# Stepwise changes to a minibinder against a leucine-rich repeat protein

The target was a leucine-rich repeat domain-containing protein from Triparma.

Target sequence: MERMKQVTRVVFLLNITKVGDWACYNAPNLVVVDIPEGITNIGYAYFYCCSSLKEIKFPKSLTSIGEASFQSCSSLEQVDLLHTKVQELGDYAFYFCTSLREVKIPDSLQTFGYDVFCKCSNLVPSDIGIGYGHDVSKVVAYLRSIQ

Starting binder: LPNLVQLQIVERDGKYFLKKKINLKLKSGKIITGNEETEIKYDYIADAMLDAARDVFDIAGDDIDSFTILATDKDGNKYRADVTPTEIILKPLN

The two are predicted to dock like this:
Amino acid sequence: MERMKQVTRVVFLLNITKVGDWACYNAPNLVVVDIPEGITNIGYAYFYCCSSLKEIKFPKSLTSIGEASFQSCSSLEQVDLLHTKVQELGDYAFYFCTSLREVKIPDSLQTFGYDVFCKCSNLVPSDIGIGYGHDVSKVVAYLRSIQ
Amino acid sequence: LPNLVQLQIVERDGKYFLKKKINLKLKSGKIITGNEETEIKYDYIADAMLDAARDVFDIAGDDIDSFTILATDKDGNKYRADVTPTEIILKPLN
């Protein structure tokens, strides 16, 4: 478990459609991941505490982002879902992404969980609440208005 | 002989199992071999290969630099992971 600390790159050159839960969690030096085309779901806590992850490219096939999947990705700056098929964002999906400054929301997004953007202190103006229990629909509406 | 981990996902009684065979010769000359089978939640071969890479690094620490994982999913598709301390590359075998 602790030895994943040195890993900076994970490369998926696979023709796969499914990934599960926790598999890349707590890889503190992981900087870049490209999720392969064909993947439809990112599972529970898949990149939890990947604190150096700055960049991730989402496949067009993606339909859901699971609970806490990017929780505490404190270096993640941008999330671009515009060309994806994402319909739902799980509870806490981007909780504590303190460097997150831009999220592009696809037309397909229909549902979102609790505290999706909690503690994303740089994502919205201060008059839009982003703390514990924030109104996720208000944040999503704001993000759509500026993209 | 190359440092090799072999994985196979099988389904039995509606559950998934990971068969794992380890054959490593570490930089110190220490030999690690093993065979085990564990129940797993999903039949996801990429997750199994990533977990196996973690296991090798937990076992061998700095005493290993690189190794190969060869994996077969429940449908017979074959995969390879090339693992170094800094990089994990997952790809189809054929």
């Amino acid at each position: 478990m602790e030895r994943m600390k040195q890993v900076t790159r994970v490369v998926f050159l696979l023709n796969i459609t499914k990934v599960g839960d926790w598999a890349c969690y707590n890889a503190p030096n992981l900087v870049v991941v490209d999720i392969p085309e064909g993947i439809t779901n990112i599972g529970y806590a898949y990149f939890y505490c990947c604190s150096s992850l700055k960049e991730i490219k989402f496949p067009k096939s993606l339909t859901s982002i699971g609970e806490a999947s990017f929780q505490s990705c404190s270096s993640l700056e941008q999330v671009d879902l515009l060309h994806t098929k994402v319909q739902e964002l799980g509870d806490y999906a981007f909780y504590f992404c303190t460097s997150l400054r831009e999220v592009k929301i696809p037309d397909s997004l229909q549902t979102f969980g609790y505290d999706v953007f909690c503690k994303c202190s740089n994502l919205v103006p201060s008059d839009i609440g982003i703390g514990y229990g924030h109104d996720v629909s208000k944040v999503v509406a704001y993000l759509r208005s500026i993209q | 002989l190359p440092n090799l981990v072999q994985l196979q996902i099988v389904e039995r009684d509606g559950k998934y199992f990971l068969k794992k065979k380890i054959n490593l010769k570490l930089k110190s000359g220490k030999i690690i071999t093993g065979n085990e089978e564990t129940e797993i939640k999903y039949d996801y071969i990429a997750d199994a290969m990533l977990d196996a890479a973690r296991d090798v690094f937990d076992i061998a620490g700095d005493d290993i630099d690189s190794f190969t994982i060869l994996a077969t999913d429940k449908d017979g598709n074959k995969y390879r992971a090339d693992v170094t301390p800094t990089e994990i590359i997952l790809k189809p075998l054929n």

All the structures and outcomes described here were computed, and none was confirmed by experiment.

## P85L

The first change modeled was P85L, and it appeared to enhance binding to the target. Binder position 85 lay in the loop leading into strand 6, where both the proline and the leucine only grazed target Q6 and V7, so the contacts did not explain the gain. One possibility is that removing proline, which restricts the backbone and has no amide hydrogen to donate, let the loop settle more easily against the target. This variant became the template, the best design so far and the basis for the next change.

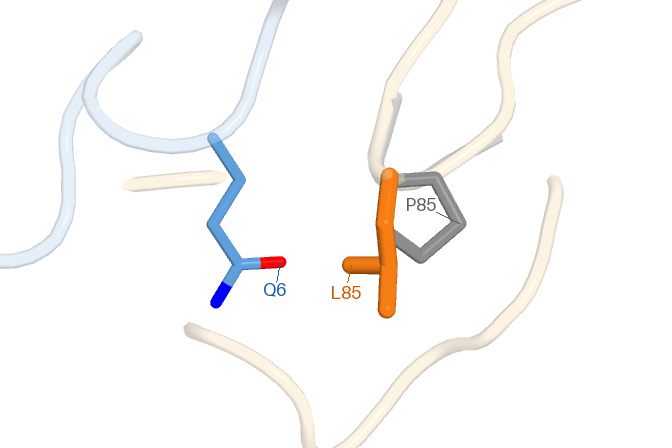
P85L beside target Q6, with the old side chain in gray, the new one in orange and the target in blue. Each close-up shows one of several predicted models, with close polar atoms joined by dashes; the text goes by what most predictions agree on, which may be fewer bonds.

## L50H

L50H in the binder was expected to lower affinity sharply. In the template, L50 on helix 1 rested against target F12 and A23, a nonpolar pair well suited to leucine. With histidine there, the complex could not be modeled with confidence. A polar ring with hydrogen-bonding needs of its own was probably a poor fit for this hydrophobic patch. The template kept L50.

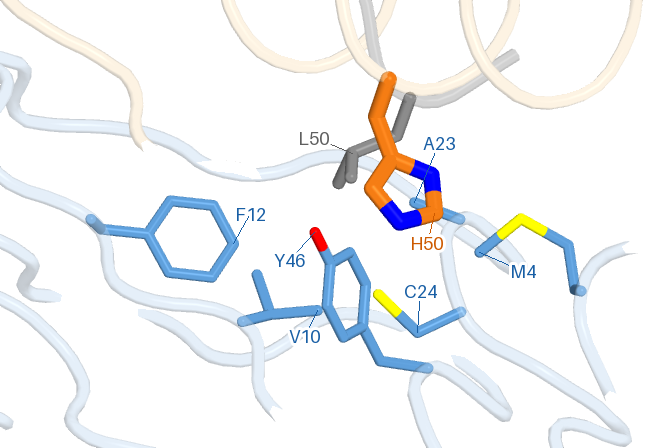
L50H among target M4, V10, F12, A23, C24 and Y46.

## D47G+P92F

The D47G+P92F variant showed much poorer predicted binding. Binder D47, on helix 1, had formed hydrogen bonds to target Y46 and the backbone of G20 while lying against A23. Binder P92, on strand 6, had made only glancing contact with target L13 and L14.

The variant gave no reliable bound structure. Glycine cannot make the side-chain bonds of aspartate and tends to destabilize helices, so D47G was a plausible cause, but the bulky phenylalanine may also have contributed. Neither change was tested alone, and neither was kept.

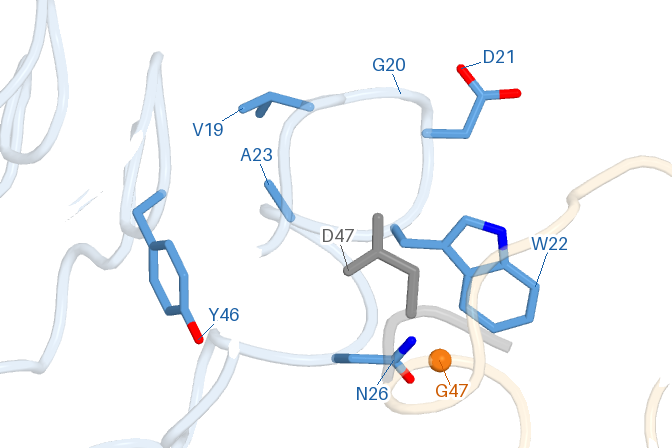
D47G with target V19, G20, D21, W22, A23, N26 and Y46.

## D51Y

The reading for D51Y was a probable large gain in predicted affinity. The aspartate on helix 1 had scarcely reached target A23. Tyrosine packed against that alanine and formed a hydrogen bond to the backbone of target D21. Its long, rigid side chain seemed to meet two needs together, with a ring to cover a small nonpolar residue and a hydroxyl to engage the main chain. This variant became the template.

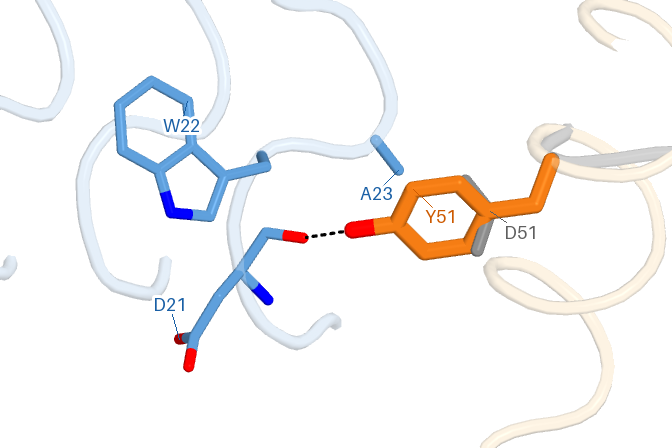
D51Y near target D21, W22 and A23.

## Y51E

Modeled next was Y51E, which appeared to impair binding severely. Glutamate made no lasting contact with the target, giving up both the bond to the D21 backbone and the packing on A23. Elsewhere, binder Y42 gained contact with target D21, while binder F57 lost contact with target R3. Like the original aspartate, glutamate offered neither a ring nor a hydrogen-bond donor, which probably accounted for the loss. The template kept Y51.

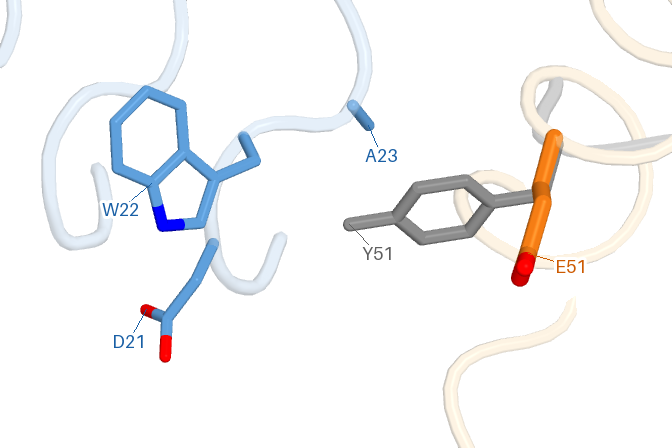
Y51E near target D21, W22 and A23.

## Y51I

Y51I was expected to reduce affinity greatly. Isoleucine likewise failed to hold any contact with the target. Packing also disappeared farther away, between binder F57 and target V7, binder L85 and target Q6, and binder I88 and target V10.

Hydrophobicity alone was evidently not enough at position 51. Taken together, the results for aspartate, glutamate and isoleucine suggested that tyrosine's advantage lay in its combination of reach, flat surface and hydroxyl group. Y51 was retained.

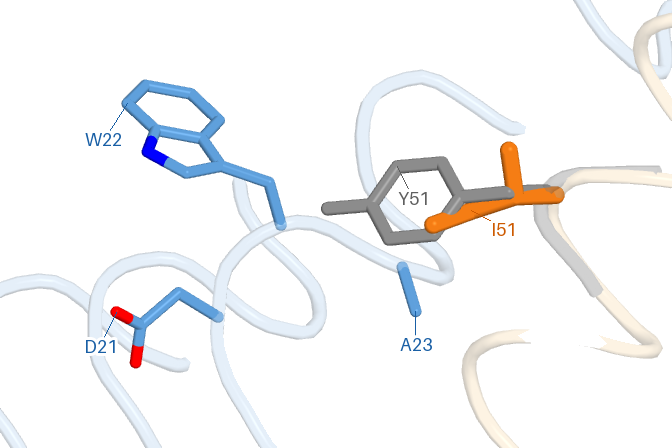
Y51I near target D21, W22 and A23.

## K91W

The K91W variant showed weaker binding in the prediction. In the template, the lysine on strand 6 only brushed target L13 and L14, whereas the tryptophan packed against L13. The contacts therefore did not explain the loss, and the case illustrated that added hydrophobic contact need not improve an interface as a whole. The template kept K91.

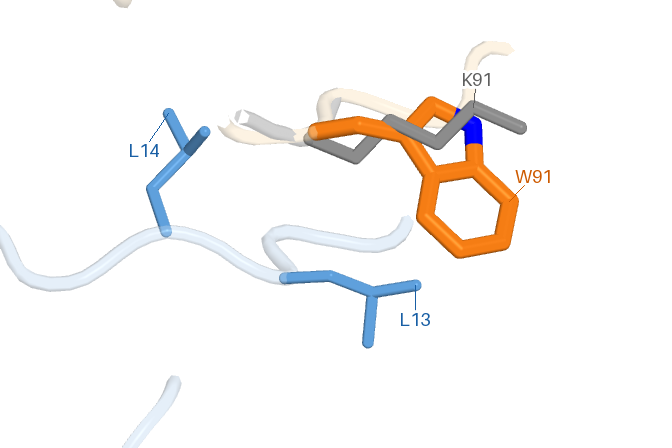
K91W beside target L13 and L14.

## L90W

For L90W, the calculation pointed to a large loss of affinity. Binder L90 had served two roles on strand 6. Its backbone was hydrogen-bonded to the backbones of target V11 and L13, and its side chain nestled against F12 and L14.

With tryptophan, no dependable binding arrangement emerged. Paired strands must lie at a closely defined spacing, so a much larger side chain at this position probably could not fit without disturbing the pairing. L90 stayed.

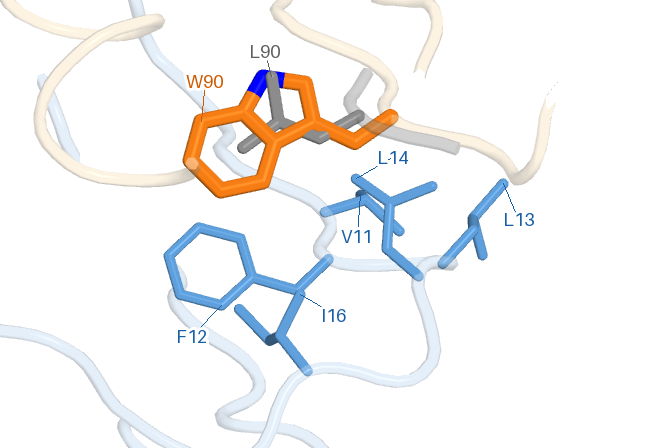
L90W among target V11, F12, L13, L14 and I16.

## L85I

The change modeled here was L85I, and it appeared to weaken binding greatly. In the current template, loop residue L85 packed against target Q6 and shared a backbone hydrogen bond with V7. Isoleucine, like the original proline, only skimmed these residues.

Leucine and isoleucine are isomers, but isoleucine branches next to the backbone and limits its conformations. Proline also constrains the backbone, so both results were consistent with a loop that needed some freedom to meet the target. The template kept L85.

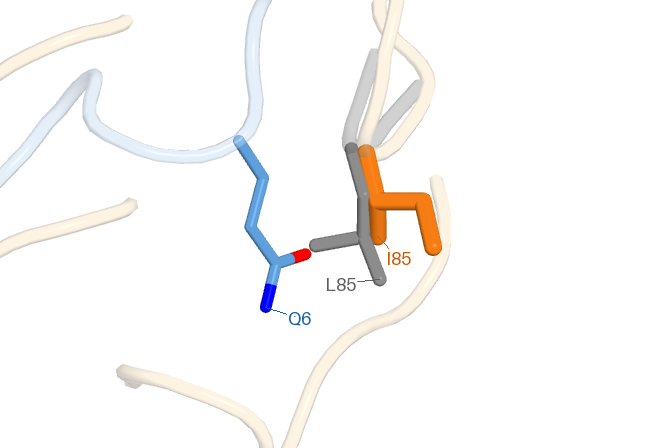
L85I beside target Q6.

## A46K+R54Y

A46K+R54Y, a pair of changes in helix 1, was expected to lower affinity substantially. The small binder A46 had sat against target F12. Binder R54 had lain along target M4 and Y25 and formed a hydrogen bond to the Y25 backbone.

The variant could not be placed on the target with confidence. Lysine may have crowded F12 with a long, charged side chain, and tyrosine may have been unable to reproduce the flexible reach and bonding of arginine. Their separate effects remained unknown, and both changes were discarded.

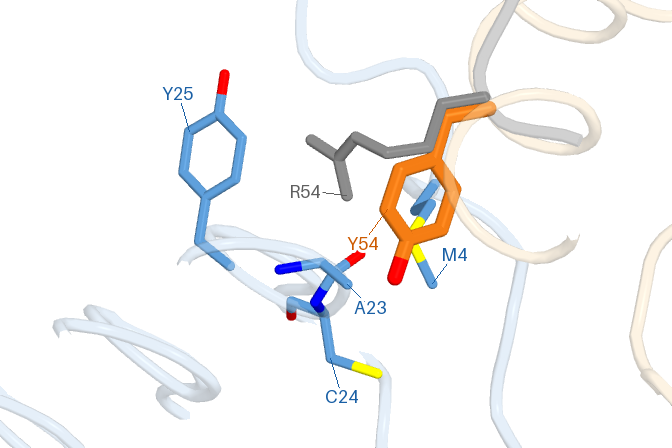
R54Y, with the variant laid onto the template's pose, near target M4, A23, C24 and Y25.

## M49L

The M49L variant showed better predicted binding. The methionine on helix 1 had barely reached target L14, and the leucine had no persistent target contact, so direct contacts could not account for the improvement. Leucine is less flexible than methionine and well suited to helices, and it may have steadied the binder's own packing. This variant became the template.

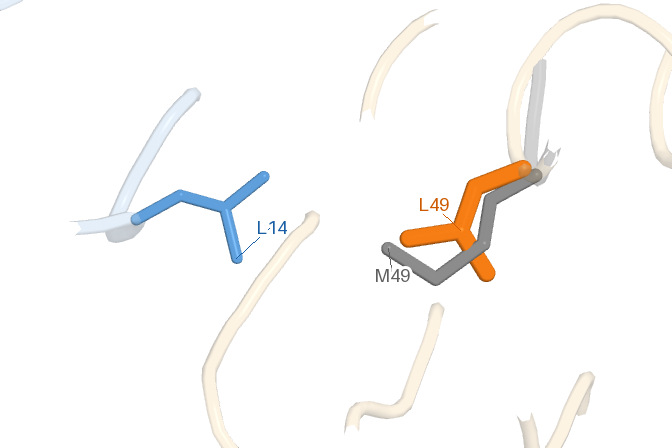
M49L near target L14.

## A48V

A48V probably made no real difference to predicted affinity. Neither alanine nor valine at this helix 1 position maintained contact with the target, in keeping with the neutral result. Binder Y42 lost its packing against target G20, with little apparent consequence. The change offered no advantage and was not carried forward.

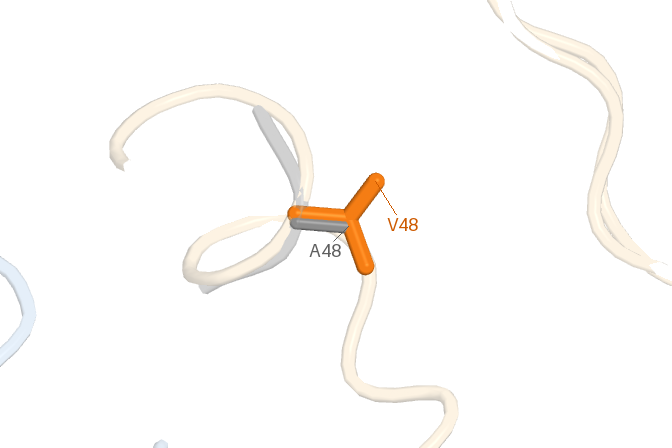
A48V, with no target residue close enough to be drawn.

## D62L+P92D

When D62L+P92D was modeled, it appeared to strengthen binding. In the template, the loop residue D62 only grazed target Q6, whereas its leucine replacement packed against that glutamine. On strand 6, P92 had been in marginal contact with target L13 and L14. Aspartate at this position formed a backbone-to-backbone hydrogen bond with L13, packed against L14 and bonded to the backbone of N15.

Replacing proline supplied an amide hydrogen, which plausibly allowed the strand pairing to extend, while leucine may have added useful nonpolar contact at the other site. Neither change could be credited separately, because they were made together. Both entered the template.

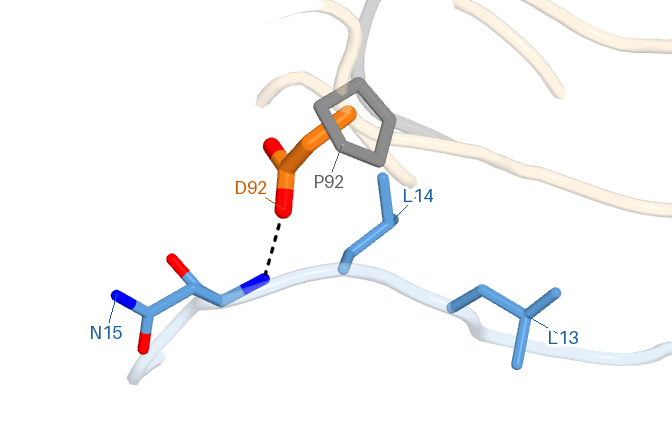
P92D alongside target L13, L14 and N15.

## Y42N

Y42N was expected to lower affinity for the target. The tyrosine, in a binder loop, had rested on target G20, and asparagine made no stable contact in its place. Glycine leaves the backbone exposed as a surface that an aromatic ring can cover, and the short, polar asparagine was probably unable to do the same. The template kept Y42.

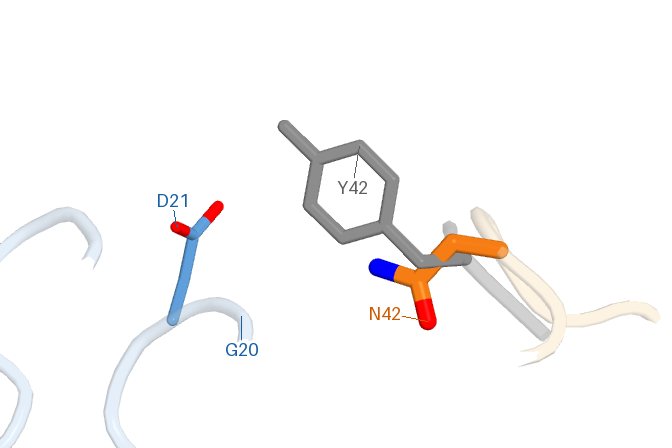
Y42N near target G20 and D21.

## D58R

The D58R variant showed poorer computed binding. Binder D58, on helix 1, had packed against target M1 and E2, even though this brought two negative charges close together. Arginine might in principle have paired with E2, but it formed no lasting target contact at all. The lost packing apparently mattered more than any relief from repulsion. D58 was retained.

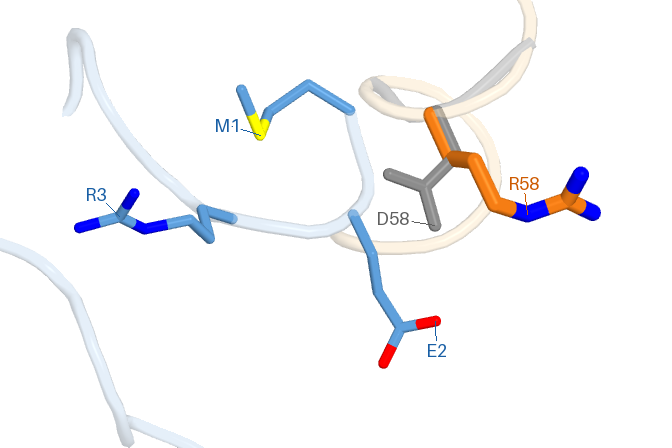
D58R near target M1, E2 and R3.

## The final design

The best design overall carried M49L+D51Y+D62L+P85L+P92D. It was predicted to bind far better than the starting design, and its interface was modeled with confidence.

Final binder: LPNLVQLQIVERDGKYFLKKKINLKLKSGKIITGNEETEIKYDYIADALLYAARDVFDIAGLDIDSFTILATDKDGNKYRADVTLTEIILKDLN

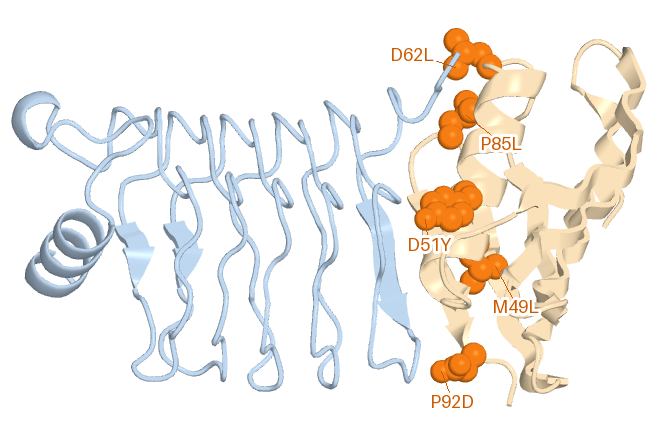
The whole final complex, with the target in pale blue, the binder in pale orange and the side chains that differ from the start as orange spheres.

## What the target wanted from a binder

The predictions favored a binder that paired its backbone with the target's, running from binder L85 through strand 6 to D92 against target V7 to L13. Leucine was preferred to proline or isoleucine at position 85, and to tryptophan at position 90, where it met target F12 and L14. Position 91 fared better with lysine than with tryptophan. Binder E87 formed a salt bridge with target R9, and I88 and I89 added hydrophobic packing, although these were never varied. D92 and L62 were favored as a pair.

Helix 1 carried much of the remaining interface. The models favored a nonpolar leucine at position 50 against target F12 and A23, and a tyrosine at position 51 to reach A23 and the D21 backbone. Leucine at position 49 seemed to help indirectly, and aspartate was preferred to arginine at position 58. The small A46 and the hydrogen-bonding D47 and R54 appeared worth preserving, though each was changed only as part of a pair. In the nearby loop, binder Y42 and Y44 covered target G20, while K41 formed a salt bridge with target D21.

The predictions argued against placing a polar ring on the F12 patch, adding bulk along the paired strand, restricting the backbone at position 85, or exchanging the tyrosines at positions 42 and 51 for smaller side chains. They also gave no support to choosing a residue for charge or hydrophobicity alone, without regard to its shape and reach.